# Editing a minibinder against a bacterial PTS EIIA type-2 domain

The binder covered a patch of helix, strand and loop on its target, a bacterial PTS EIIA type-2 domain-containing protein. This surface mixed hydrophobic side chains with serines and histidines, and had arginines along one edge.

Target sequence: MRVSDVLAAGGFVIRPPWQTFEEAVEGLVDSLVVNGQVPVALRDGAIQAVCDRERMASTEIVEIGVSVPHARLPGIKGVVAAIAGSTTAVYYAAAGVPITVMALVLSPPNLAGDHLNFLSSLSMLLQSESIRRGLGQAADSAAALALLRAHNVA

Starting minibinder, 91 residues: QRYTRSLFRLLRDFIREIFEELRELIDNGKGDPFPPDLARALNKAFNNTMRPLYRYQDSEGRFIPEEIRELIRDFREERNYITRELERRSQ

All structures and effects here came from a structural model, so they are plausible predictions that remain untested.

## 1. T4→M + L7→I

Predicted binding was stronger, and this variant became the current lead. In the binder's opening loop, M4 gave up T4's contact with target I64. On helix 1, L7 had touched target I61, I64 and Q127, whereas I7 lay against S123 and Q127. The branched isoleucine may have suited that helical surface better, but neither edit was tested alone.

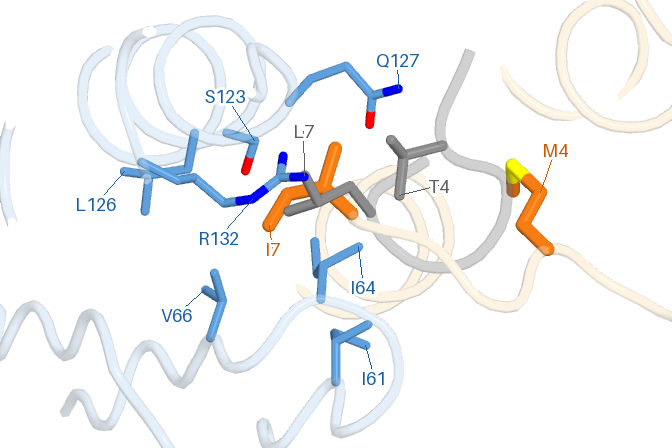
T4→M + L7→I near target I61, I64, S123 and Q127, with old side chains gray, new ones orange and target residues blue. Here and below, any dashes link polar atoms that lie close in one sampled model; only those that persist from model to model count as bonds in the text.

## 2. L38→N

The result was a predicted loss. Both leucine and asparagine at this helix 2 position only grazed target A112, but binder P35 lost its contact with target N110. A polar side chain may have supported the neighboring loop less well. The edit was dropped.

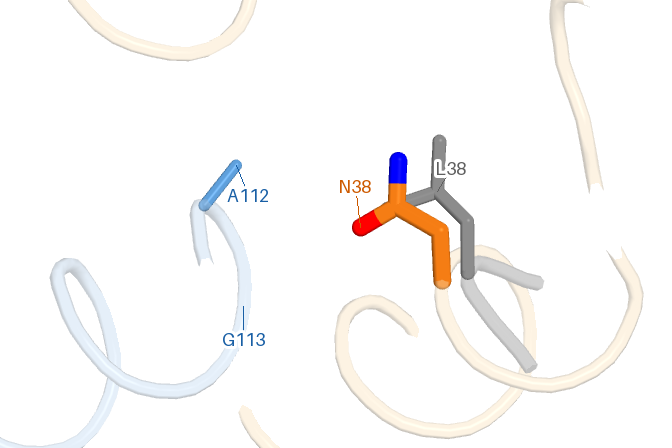
L38→N beside target A112 and G113.

## 3. R2→G + Y3→F

This pair was predicted to boost binding and joined the current lead. Position 2 had no lasting target contact before or after, while F3 brushed target Q127, which Y3 had not. Elsewhere, binder N48 gained a hydrogen bond to target S121, although contacts with target V68 and N110 disappeared. These mixed changes did not clearly explain the gain.

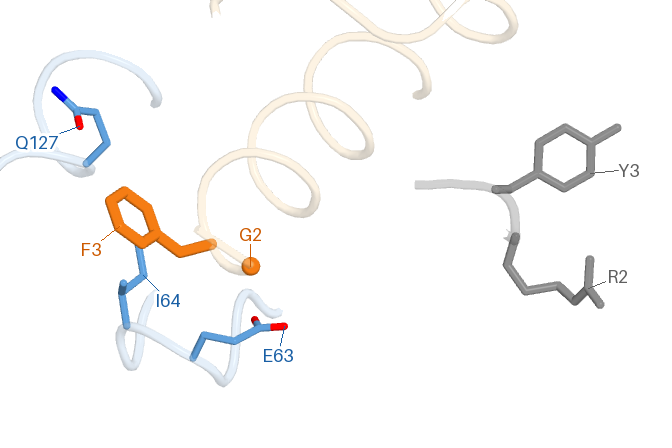
R2→G + Y3→F near target E63, I64 and Q127, with the old binder laid onto the new pose.

## 4. F14→Y + L71→F

The variant was predicted to bind far more weakly and was discarded. On helix 1, Y14 kept F14's contacts with target H70 and L119 and added a hydrogen bond to S123. However, binder R9 lost its hydrogen bonds to the backbone of target S58 and E60, and binder I18 left target H115. Position 71, on helix 3, stayed off the target, making the tyrosine the more obvious suspect.

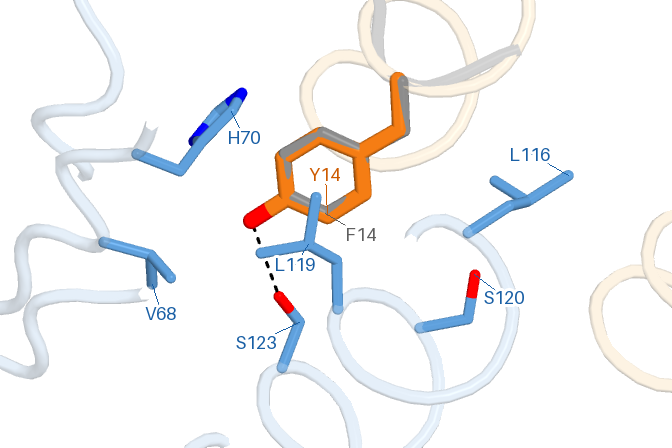
F14→Y among target V68, H70, L119 and S123.

## 5. I7→L + E17→K

A large predicted loss followed, with no reliable bound arrangement, so the current lead stayed. I7 had touched target I61 and Q127, and E17, also on helix 1, had formed a salt bridge with target R53 and a hydrogen bond to H70. Since leucine at 7 had been compatible with the starting complex, placing a positive lysine beside R53 was the likelier problem.

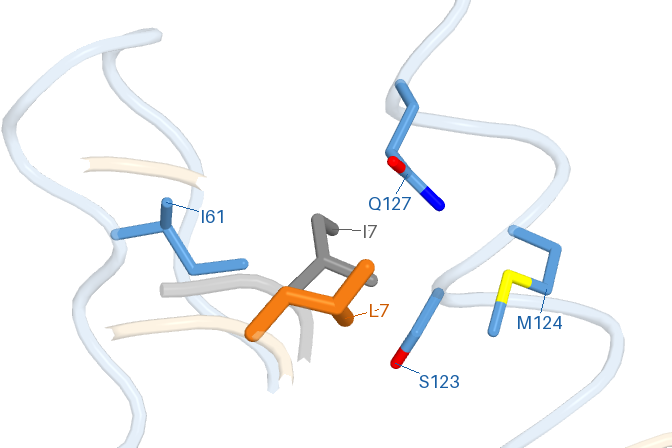
I7→L near target I61, S123, M124 and Q127.

## 6. L10→M + D13→Y

Predicted binding was much weaker, and neither helix 1 edit was kept. L10 had rested against target T59 and I61, while D13 had no consistent partner. Flexible methionine may have fitted that loop poorly, or tyrosine may have crowded it, but the complex was too uncertain to tell.

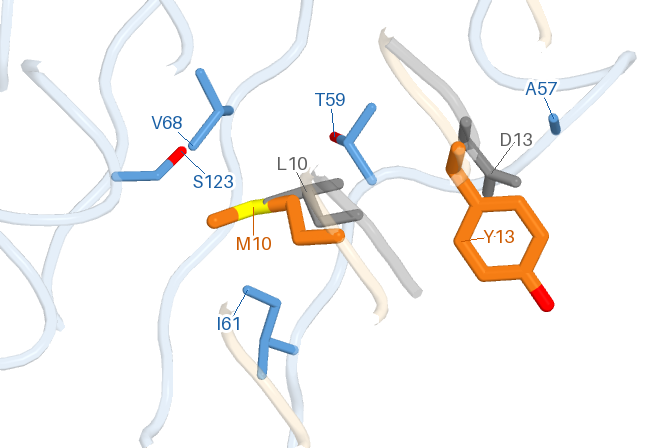
L10→M + D13→Y near target A57, T59, I61 and V68.

## 7. L10→Y + E21→V

The predicted effect was strongly negative, leaving the current lead unchanged and giving no dependable placement on the target. Tyrosine brought a bulky ring to L10's site against target T59 and I61. Further along helix 1, valine could not reproduce E21's salt bridge with target R72. Either could have been responsible.

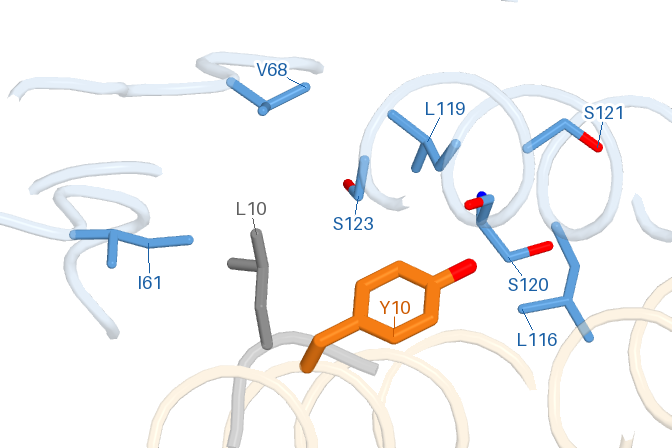
L10→Y near target I61, V68 and S123, with the variant laid onto the earlier design's pose.

## 8. I15→T

This edit gave a predicted gain and was carried into the current lead. I15, on helix 1, had pressed against target L116, which the smaller threonine only skimmed. Meanwhile, binder F14 recovered its contact with target V68. Trimming the side chain may have let the helix settle more comfortably.

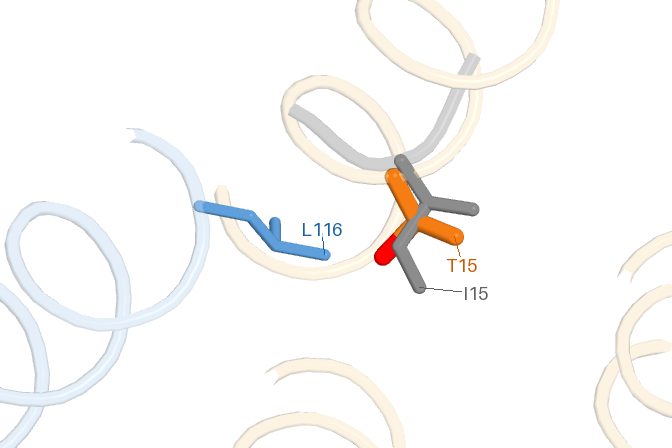
I15→T next to target L116.

## 9. D13→N + F14→Y

These edits were predicted to diminish binding sharply and were set aside. N13 lightly touched target A57, where D13 had made no lasting contact. Y14 kept target H70 and L119, reached S120 and hydrogen-bonded to S123, but lost F14's contact with V68. Binder I7 also left S123. Tyrosine at 14 was the feature shared with variant 4.

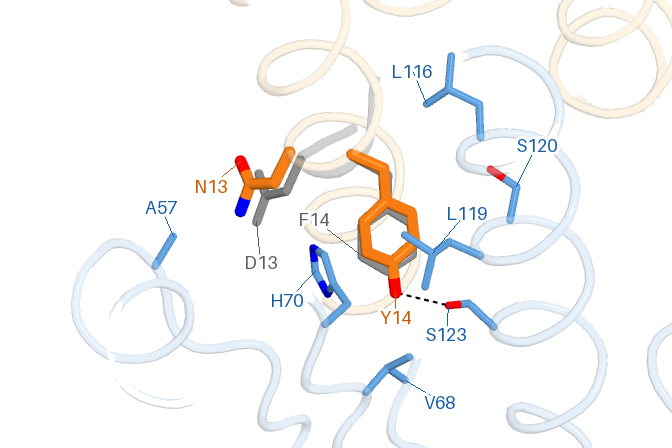
D13→N + F14→Y near target A57, V68, H70, L119 and S123.

## 10. F14→Y

On its own, this edit made predicted binding far weaker, and F14 was retained. The tyrosine again traded target V68 for S120 and a hydrogen bond to S123. Binder I7 lost target S123, and binder N48 lost its bond to target S121. One added hydroxyl was therefore enough for the predicted loss, perhaps because burying it and shifting the ring cost more than its hydrogen bond returned.

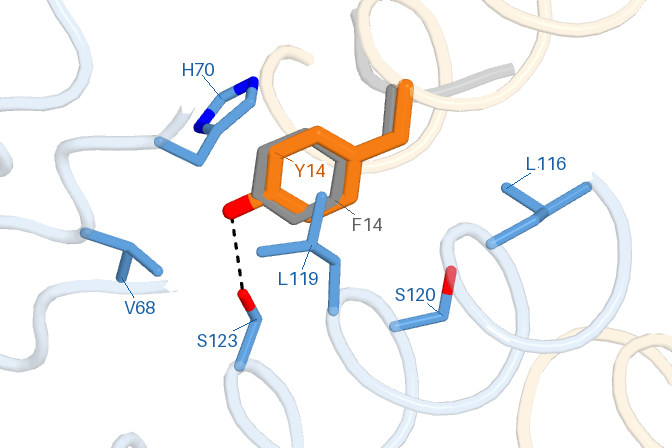
F14→Y among target V68, H70, L119, S120 and S123.

## 11. E17→H + P52→V

The pair produced a steep predicted loss and was not kept. No trustworthy complex emerged. Histidine lacked the negative charge that E17 had offered target R53, echoing variant 5. Valine replaced a helix 2 proline that had touched target M124 and may also have shaped the backbone, so the causes could not be separated.

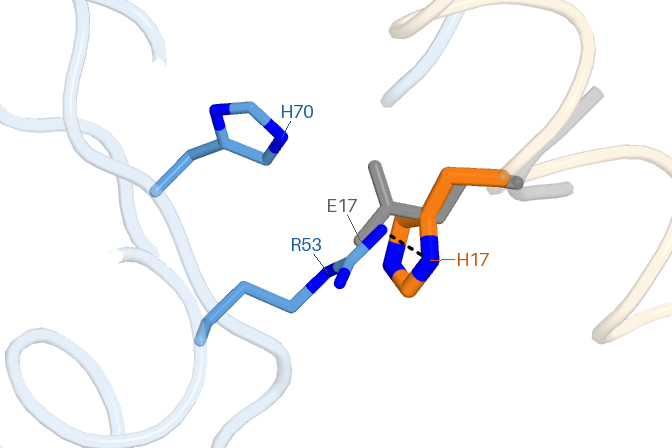
E17→H beside target R53 and H70.

## 12. F8→N + F46→E

This variant was predicted to bind much more weakly, with its position on the target unresolved, and was dropped. F8, on helix 1, had covered target M124, while F46, on helix 2, had just reached target L116. Replacing both rings with polar groups probably removed hydrophobic cover and may have loosened the binder's own core.

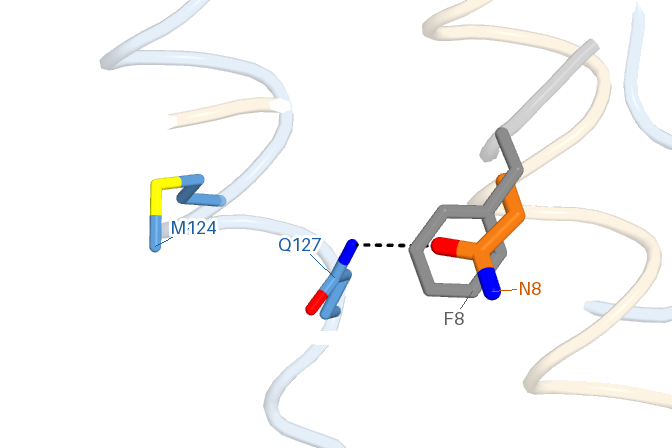
F8→N near target M124 and Q127.

## 13. F34→Y

The predicted effect was negative and large, so F34 stayed. Neither ring at this loop position had a lasting target contact, yet binder I7 lost its contact with target S123. The hydroxyl may have disturbed the binder's internal packing, but the interface contacts did not explain the size of the loss.

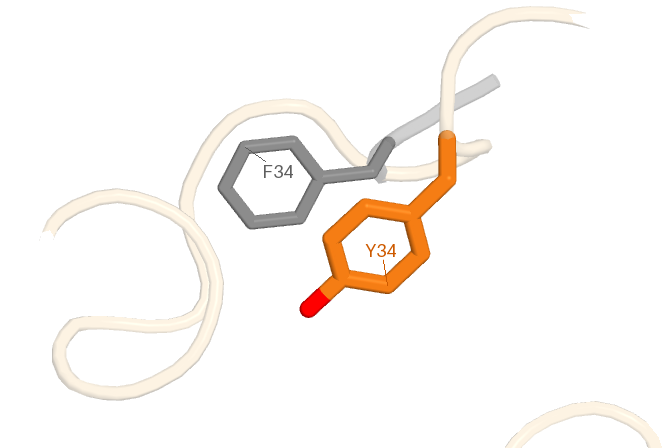
F34→Y, with no target residue close enough to be drawn.

## 14. F14→L + A45→S

Predicted binding was again far weaker, and the current lead remained. L14 kept target H70 and L119 but not V68. On helix 2, A45 had touched target G113, L116 and N117; serine added a hydrogen bond to the G113 backbone but lost L116. Binder R9's backbone hydrogen bonds also vanished. Leucine may have underfilled the phenylalanine site, though the serine could have contributed.

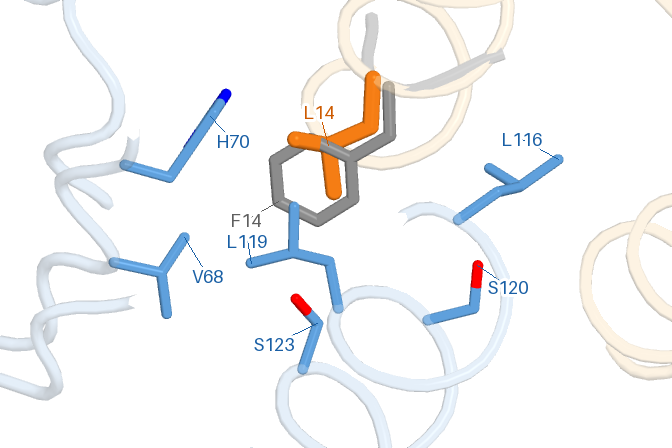
F14→L among target V68, H70, L116 and L119.

## 15. L22→V + N48→W

Together these were predicted to diminish binding greatly, and both were discarded. On helix 1, the shorter valine lost L22's contact with target A112. On helix 2, tryptophan gave up N48's hydrogen bonds to target N117 and S121 and only skirted that polar patch. Binder R9 and I18 lost contacts too, suggesting a wider shift.

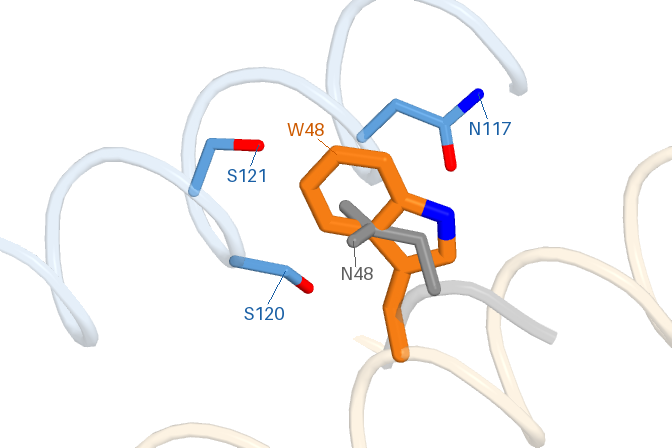
N48→W near target N117, S120 and S121.

## The best design and what this target wants

Variant 8 was the best overall, carrying R2→G + Y3→F + T4→M + L7→I + I15→T. Its predicted binding was far stronger than the starting design's, and its interface was modelled with confidence.

Final sequence: QGFMRSIFRLLRDFTREIFEELRELIDNGKGDPFPPDLARALNKAFNNTMRPLYRYQDSEGRFIPEEIRELIRDFREERNYITRELERRSQ

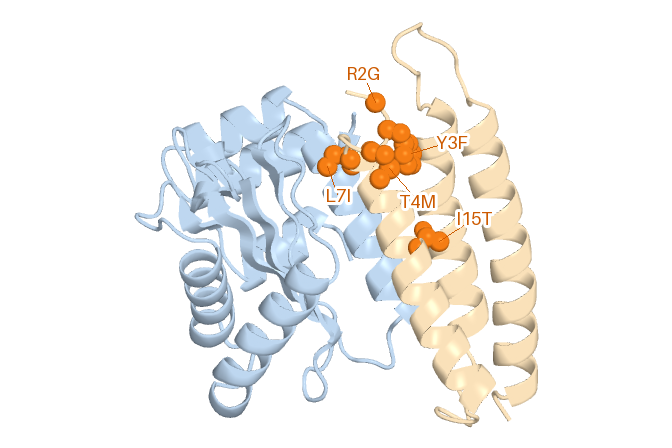
The final complex, with the target pale blue, the binder pale orange and side chains that differ from the start as orange spheres.

The predictions favored a well-fitted hydrophobic face on binder helix 1. The clearest preference was phenylalanine at 14, against target V68, H70 and L119. Around it, I7 met target S123 and Q127, F8 and L11 covered M124, L10 met T59 and I61, and I18 and L22 reached A112. At 15, the smaller threonine was preferred to isoleucine.

The favored design bordered this face with complementary polar groups: acidic E17 and E21 for target R53 and R72, R5 for target E63, and R9 for the backbone of target S58 and E60. Helix 2 supplied small A45 against target G113, N48 and T49 as hydrogen-bond partners for target N117, S121 and S120, and P52 against target M124. Most of these preferences rested on contacts or paired edits, so they were less certain.

The predictions argued most directly against tyrosine at 14 or 34 and asparagine at 38. More tentatively, they disfavored removing the acids, making F8 polar, or putting bulky rings at 10 or 48. An extra hydrogen bond was no guarantee of a predicted gain when it came at the expense of hydrophobic fit.